# Nanobody changes against a Morganellaceae single-stranded DNA-binding protein

The target is single-stranded DNA-binding protein from Morganellaceae: MELLNKVQLIARLGSSPKDNLKYSERNGEAMTYFSVAINRHDSEGKPITDWFNISAYGKIAEIAANFGQKGQLVYIEAKLQPTNNSCSIIMNFQTGVFRVLPNSRNTNAGAQNG

The starting nanobody, numbered sequentially like the target, is: QVQLQESGGGLVQPGGSLRLSCAASGRTISDDSVSWFRQAPGKEREFVATAGIFEDLRFYADSVQGRFTVSRDNAKNTVYLQMNSLKPEDTAVYYCAITVNLYPGNPKHYWGQGTQVTVSS

Co-folded model of the target and the binder:
């Protein structure tokens, strides 16, 4: 029997993952961290931004560092890792996913007046 | 299984150059980051450089920045460390290492046997 621990997000990068890319001094494992934002509206129609901090380890950290830039729309698969008073969102093992998505801003007809 | 073999070490005068090789067998390492570490007698092992899996991902410890260059030859399943302007402080055993992400298990780390670099007049 398999239990499930998976997080899926479509969000905008709040920071560029390459800015925090490091390699472990113990064993050379790649590591980075970055933020993502999801915009929504509350029940009264007011805008709210939800911020999530993502940590990435291994090959997926290098993928995020190579392709991710602040402001891009991304699709992420990760897992929850319990911490003292919260849960961390962790991308590790070869099963994590980081994909840059088409920029929806480029599909707005009014914005493409050039 | 997976084996890493360093070569290219030796004795060199200060200001000289050496090129180290890390040849892998038992695994194609084109999708692995490969790191170089070094350990001088009586000191902790320290990070030197990493060749990431993408061309833009090359990282160096501050002590070697501008003097050492890491590169890949994926056709030969080998990573190189070009060491220029060598100093006595660079004297150490140099190791290469990779991390392999194994599903469903934890990542596994593989180390080479090391190659000695001695910088002495």

All structures and outcomes here are computed, and none has been confirmed by experiment.

## Step 1: F59H

The binder's Phe59, in CDR2, rests against the target's Tyr23. How does F59H stack up against the starting design on binding?

Prediction: Ahead of it, so F59H becomes the current lead. His59 keeps the Tyr23 contact. A smaller, more polar ring may suit this spot, though no new contact explains the gain.

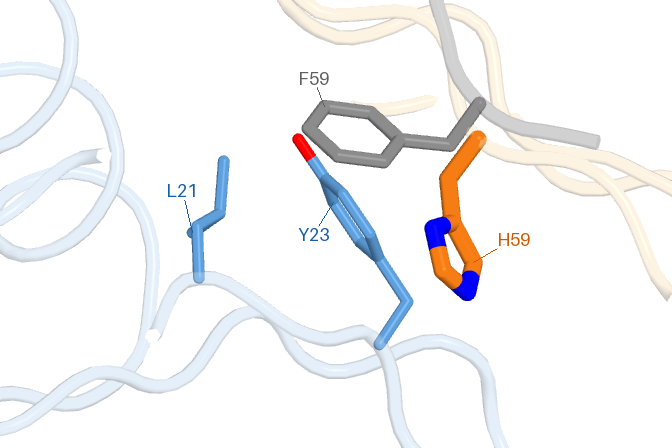
F59H near the target's Leu21 and Tyr23, with the old side chain gray, the new one orange and target residues blue. These views use one predicted model apiece and draw its polar contacts as dashes; the text goes by what most predictions agree on, which may be fewer bonds.

## Step 2: N101T

Asn101, in the binder's CDR3, grazes the target's Phe93 and Gln94. Does N101T enhance binding?

Prediction: No, it is essentially unaltered, and the lead stays. Thr101 only brushes Phe93, so one marginal contact seems to replace another.

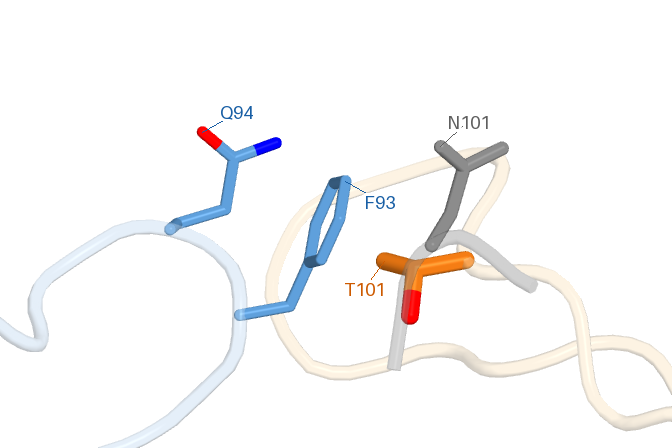
N101T with the target's Phe93 and Gln94.

## Step 3: S33K

Ser33, in CDR1, hydrogen-bonds to Glu62 on a target helix. Does S33K retain, exceed or fall short of the current lead's binding?

Prediction: It falls far short and is dropped. No reliable complex emerges. Lysine could in principle pair with glutamate, but it is probably too long for the space serine occupies.

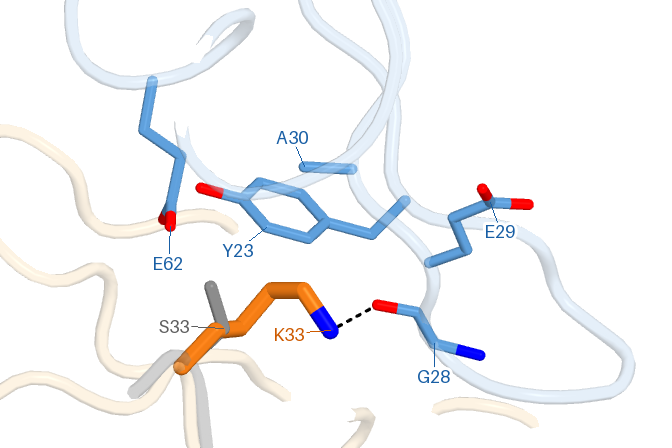
S33K with the target's Tyr23, Gly28, Glu29, Ala30 and Glu62.

## Step 4: D31W and I53Y

Asp31, in CDR1, forms a salt bridge with the target's Lys59. Ile53, in CDR2, lies against that lysine and Glu62, and its backbone hydrogen-bonds to the glutamate. What do D31W and I53Y do to recognition of the target?

Prediction: Recognition suffers badly, and neither is kept. The binder's placement becomes uncertain. Losing the charge pair or crowding the helix with large rings could each be responsible.

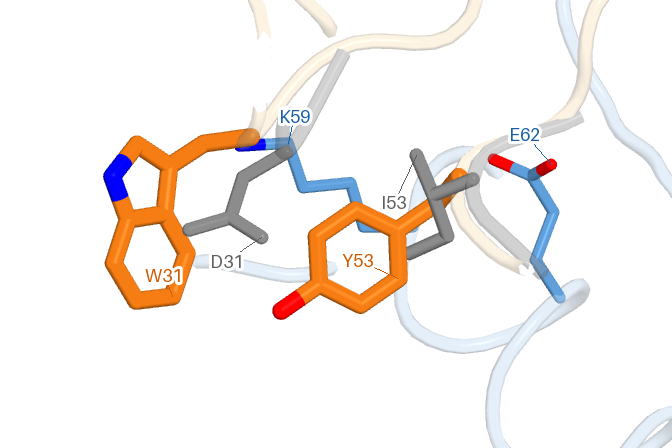
I53Y and D31W with the target's Lys59 and Glu62.

## Step 5: I53H

Here the binder's Ile53 changes alone, beside the target's Lys59 and Glu62. How does I53H compare with the current lead on binding?

Prediction: Behind it, so Ile53 stays. His53 keeps the backbone bond to Glu62 but loses the packing, and the binder's Asp31 loses its salt bridge. Isoleucine's shape probably fits the hydrocarbon stems of these charged target residues better.

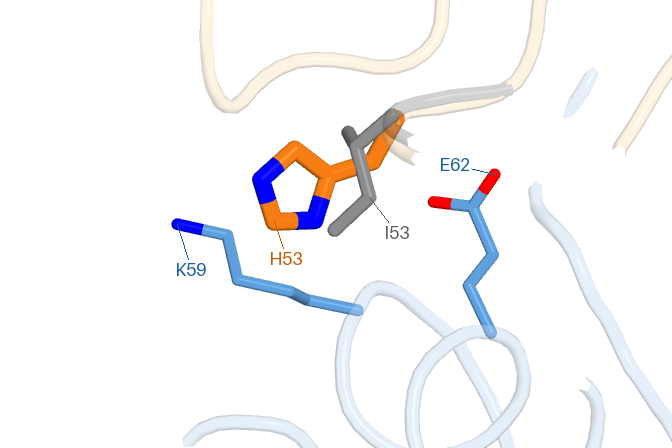
I53H with the target's Lys59 and Glu62.

## Step 6: T50G, G52Y and L102Y

In CDR2, Thr50 sits against the target's Tyr23, while Gly52 skims Tyr23 and Glu62. Leu102, in CDR3, grazes the target's Gln94. Is binding enhanced by T50G, G52Y and L102Y together?

Prediction: No, it is greatly diminished, and all three are discarded. The variant finds no dependable binding position. Tyrosine may not fit where glycine was, but the changes cannot be separated.

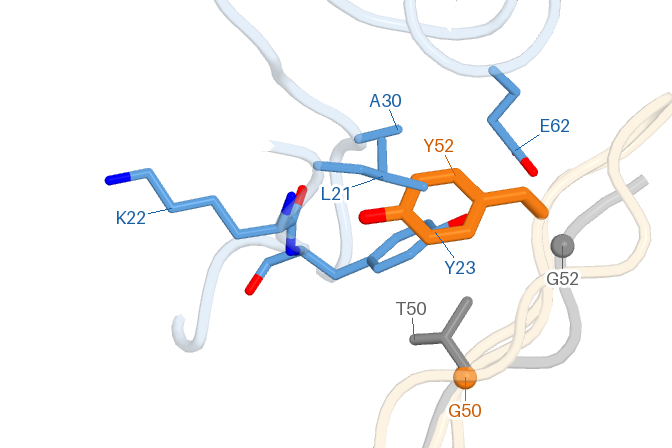
G52Y and T50G, laid onto the earlier design's pose, with the target's Leu21, Lys22, Tyr23, Ala30 and Glu62.

## Step 7: F54A and N101R

Phe54, in CDR2, covers the target's helical Glu62, Ile63, Asn66 and Phe67. The binder's Asn101 lightly touches the target's Phe93 and Gln94. With F54A and N101R, is the current lead's binding retained, exceeded or missed?

Prediction: The pair falls short and is set aside. Ala54 only brushes Asn66. Arg101 forms a salt bridge with the target's Glu29 and meets Tyr57 and Asn92, while the binder's Asp56 and Tyr103 also gain contacts. Losing the ring's broad cover of the helix plausibly outweighs all this.

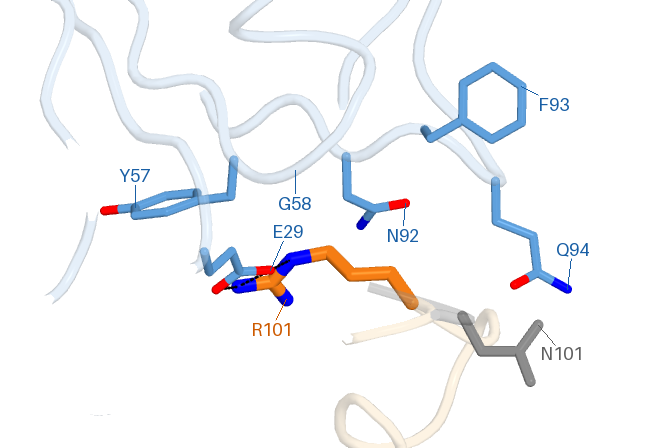
N101R with the target's Glu29, Tyr57, Gly58, Asn92, Phe93 and Gln94.

## Step 8: S33G, I53L and Y103W

The binder's Ser33 bonds to the target's Glu62, Ile53 leans on Lys59 and Glu62, and CDR3's Tyr103 skims Gln94. How do S33G, I53L and Y103W affect recognition?

Prediction: Recognition suffers greatly, and the lead stands. Leu53 and Trp103 keep their predecessors' contacts, but Gly33 loses the hydrogen bond and the binder's Asp31 loses its salt bridge. A looser CDR1 hold on the helix may contribute.

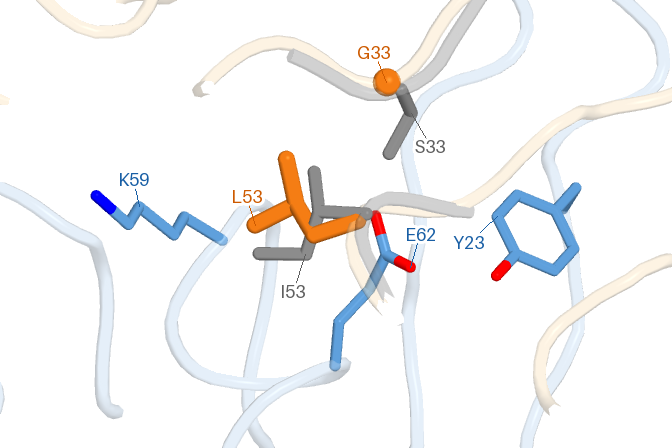
I53L and S33G with the target's Tyr23, Lys59 and Glu62.

## Step 9: I53D and L57D

In CDR2, Ile53 contacts the target's Lys59 and Glu62, and Leu57 nestles against Lys18, Leu21 and Glu62. Where do I53D and L57D leave binding relative to the current lead?

Prediction: Far behind it, so both are dropped. No credible docking remains. Two acids replacing hydrophobic side chains probably sacrifice packing and repel Glu62.

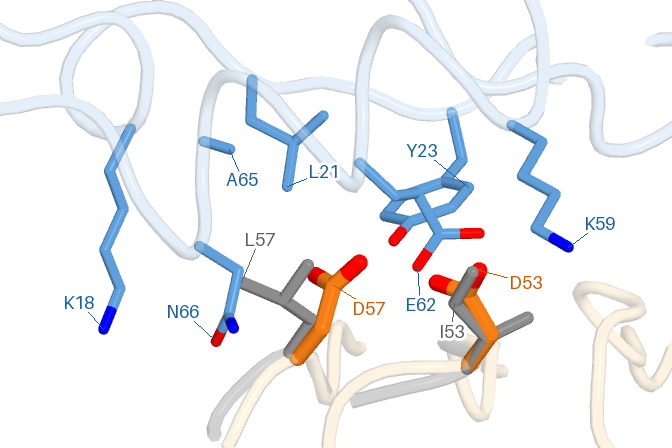
L57D and I53D, laid onto the earlier design's pose, with the target's Lys18, Leu21, Tyr23, Lys59, Glu62, Ala65 and Asn66.

## Step 10: G52T and P104K

The binder's Gly52 skims the target's Tyr23 and Glu62, while CDR3's Pro104 has no lasting contact. Do G52T and P104K enhance binding?

Prediction: No, it is diminished, and neither is kept. Thr52 presses on Glu62, and Lys104 finds no steady partner. Despite some gains elsewhere, the framework's Phe37 and Phe47 lose contacts with the target's Glu25–Asn27 loop. Added bulk at binder position 52 may shift the whole nanobody.

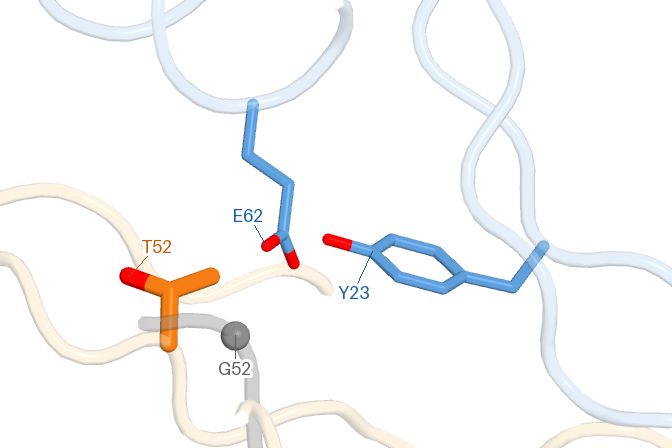
G52T with the target's Tyr23 and Glu62.

## Step 11: S35H and P107L

Ser35, in CDR1, grazes the target's Gly28, and Pro107, in CDR3, has no steady partner. Does a variant with S35H and P107L retain, exceed or fall short of the current lead's binding?

Prediction: It falls short and is discarded. His35 meets Gly28 and hydrogen-bonds to its backbone, and Leu107 brushes the target's Asn27. These added contacts do not explain the loss.

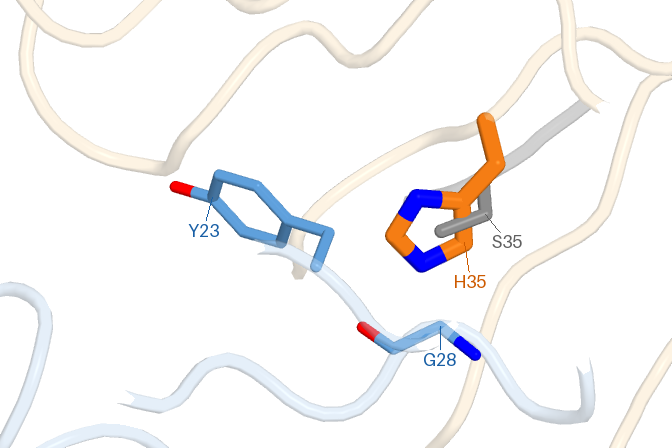
S35H with the target's Tyr23 and Gly28.

## Step 12: L57W

The binder's Leu57 lies against the target's Lys18, Leu21 and Glu62. What effect does L57W have on recognition?

Prediction: Recognition suffers severely, so the lead is unchanged. The complex cannot be modelled with confidence. Tryptophan's double ring is probably too large for this site.

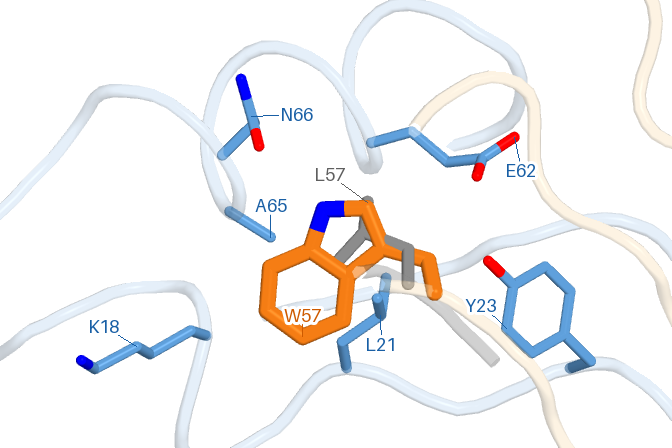
L57W with the target's Lys18, Leu21, Tyr23, Glu62, Ala65 and Asn66.

## Step 13: L57F and R58T

The binder's Leu57 again starts against the target's Lys18, Leu21 and Glu62, while its CDR2 neighbor Arg58 makes no steady contact. How do L57F and R58T stack up against the current lead on binding?

Prediction: Ahead of it, and both join F59H in the new lead. Phe57 keeps leucine's contacts and reaches the target's Ala65 and Asn66, while Thr58 has no stable partner. The binder's His59 gains a hydrogen bond to the target's Glu25, and Pro104 meets Asn92. A single ring may fill the site without crowding it, though R58T could also contribute.

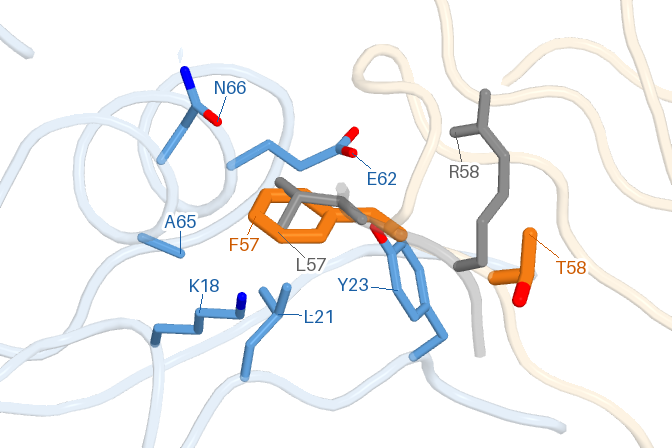
L57F and R58T with the target's Lys18, Leu21, Tyr23, Glu62, Ala65 and Asn66.

## Step 14: I53W, L102P and Y103G

The binder's Ile53 contacts the target's Lys59 and Glu62, Leu102 now rests on Phe93, and Tyr103 skims Glu29, Asn92 and Gln94. Is binding enhanced by I53W, L102P and Y103G?

Prediction: No, it is sharply diminished, and none carries forward. No trustworthy arrangement appears. Tryptophan may crowd the helix, or proline and glycine may reshape CDR3.

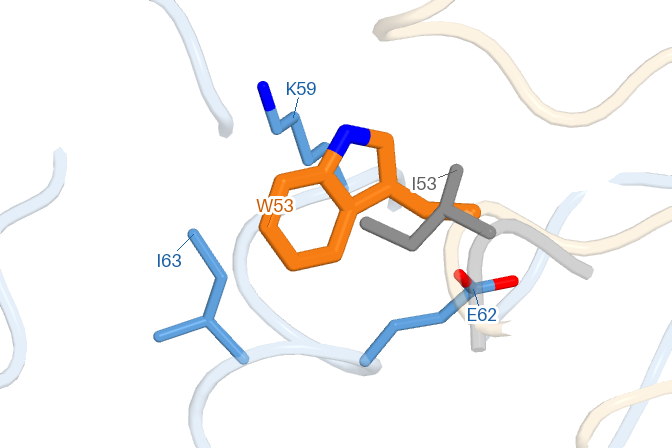
I53W with the target's Lys59, Glu62 and Ile63.

## Step 15: T99I

Thr99, in CDR3, hydrogen-bonds to the backbone of the target's Asn27. Does T99I retain, exceed or fall short of the current lead's binding?

Prediction: It retains it, and the lead keeps Thr99. Ile99 settles against the target's Asn27 and Glu29, while the binder's Pro104 leaves Asn92. The new packing seems roughly to offset what is lost.

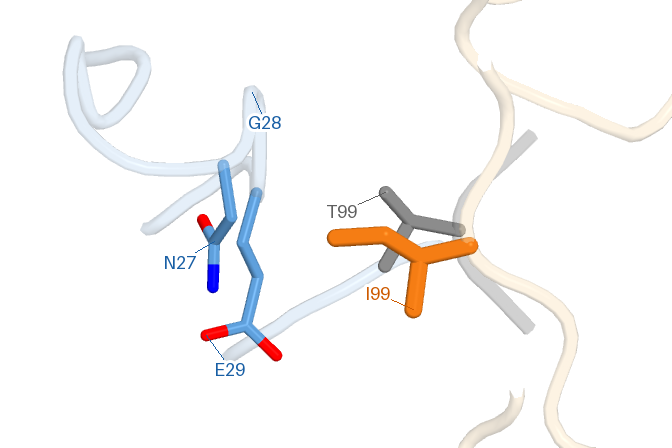
T99I with the target's Asn27, Gly28 and Glu29.

## Step 16: T99I, N101T and Y103E

In the current lead, Thr99 bonds to the target's Asn27 backbone, Asn101 has no steady contact, and Tyr103 grazes Glu29, Asn92 and Gln94. How do T99I, N101T and Y103E together affect recognition?

Prediction: Recognition improves, and all three enter the lead. Ile99 lies on the target's Gly28, Thr101 hydrogen-bonds to Glu29 and sits against it and Tyr57, and Glu103 only brushes Glu29. The binder's Gly105 backbone also bonds to Glu29 and Leu102 meets Gln94, although Ser33 loses its Glu62 bond and Phe37 leaves Arg26.

CDR3 appears to reseat around Glu29. T99I and N101T were each neutral alone, the latter in an earlier lead, so the gain may come from Y103E or from the combination.

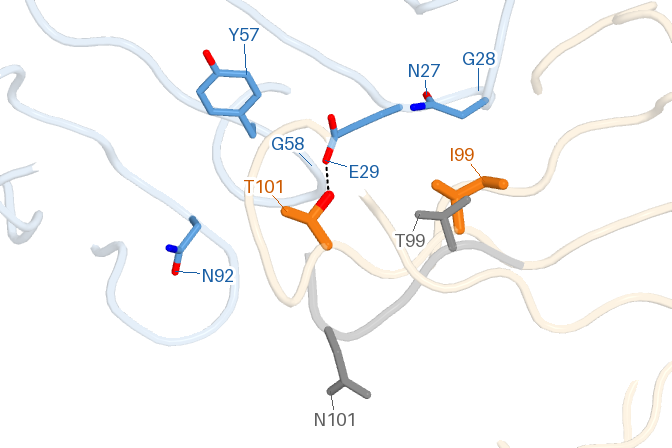
N101T and T99I, with the old binder laid onto the new pose, near the target's Asn27, Gly28, Glu29, Tyr57, Gly58 and Asn92.

## Step 17: H59F and T101N

The binder's His59 rests on the target's Tyr23 and bonds to Glu25, while Thr101 engages Glu29 and Tyr57. H59F and T101N restore the starting residues. How does this variant compare with the current lead on binding?

Prediction: Far behind it, so His59 and Thr101 stay. Phe59 keeps Tyr23 but cannot bond to Glu25. Asn101 still bonds to Glu29 but rests on Phe93 instead, and the binder's Leu102, Pro104 and Gly105 lose contacts. Both changes may cost something, though only position 59 has shown an effect alone.

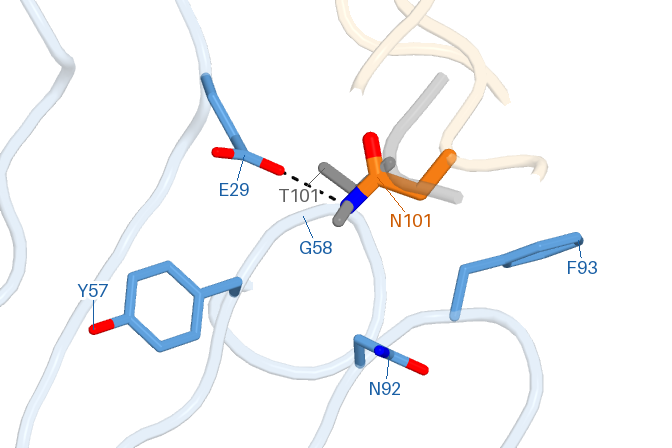
T101N with the target's Glu29, Tyr57, Gly58, Asn92 and Phe93.

## The final design

The best design comes from step 16 and carries L57F, R58T, F59H, T99I, N101T and Y103E. It is predicted to bind far better than the start, with moderate confidence in the modelled interface.

Its sequence is: QVQLQESGGGLVQPGGSLRLSCAASGRTISDDSVSWFRQAPGKEREFVATAGIFEDFTHYADSVQGRFTVSRDNAKNTVYLQMNSLKPEDTAVYYCAIIVTLEPGNPKHYWGQGTQVTVSS

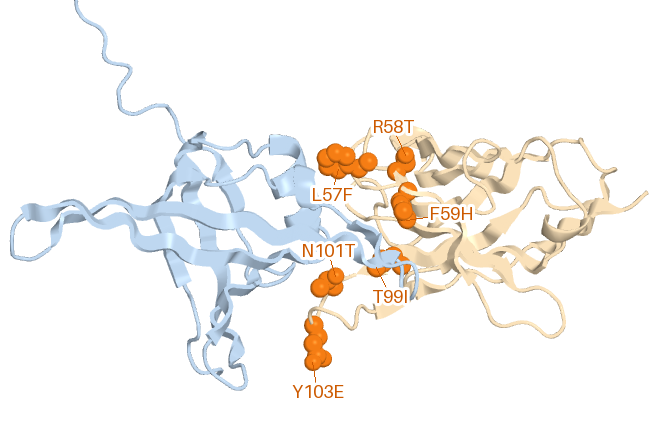
The final complex, with the target pale blue, the binder pale orange and side chains that differ from the start as orange spheres.

## What does this target want from a binder?

Along the target's helical stretch from Lys59 to Phe67, the predictions favor close-fitting hydrophobic side chains from CDR2: Ile53, Phe54 and Phe57. Beside the target's Tyr23, they favor the binder's Thr50 and His59, whose polar ring can also bond to Glu25.

Around the target's Glu25 to Glu29, the favored design places the framework's Phe37 and Phe47 alongside CDR3's Ile99, Pro107 and His109. It offers the target's Glu29 hydrogen bonds from Thr101 and the Gly105 backbone, with Leu102 and Pro104 covering the nearby target surface. The CDR3 changes are supported as a set, not individually.

The predictions disfavor lysine at binder position 33, histidine at 53 and tryptophan at 57. On the weaker evidence of combined changes, they also argue against other replacements for Ile53, enlarging Gly52, shrinking Phe54 and placing acids beside the target's Glu62. Extra contacts alone do not ensure better predicted binding.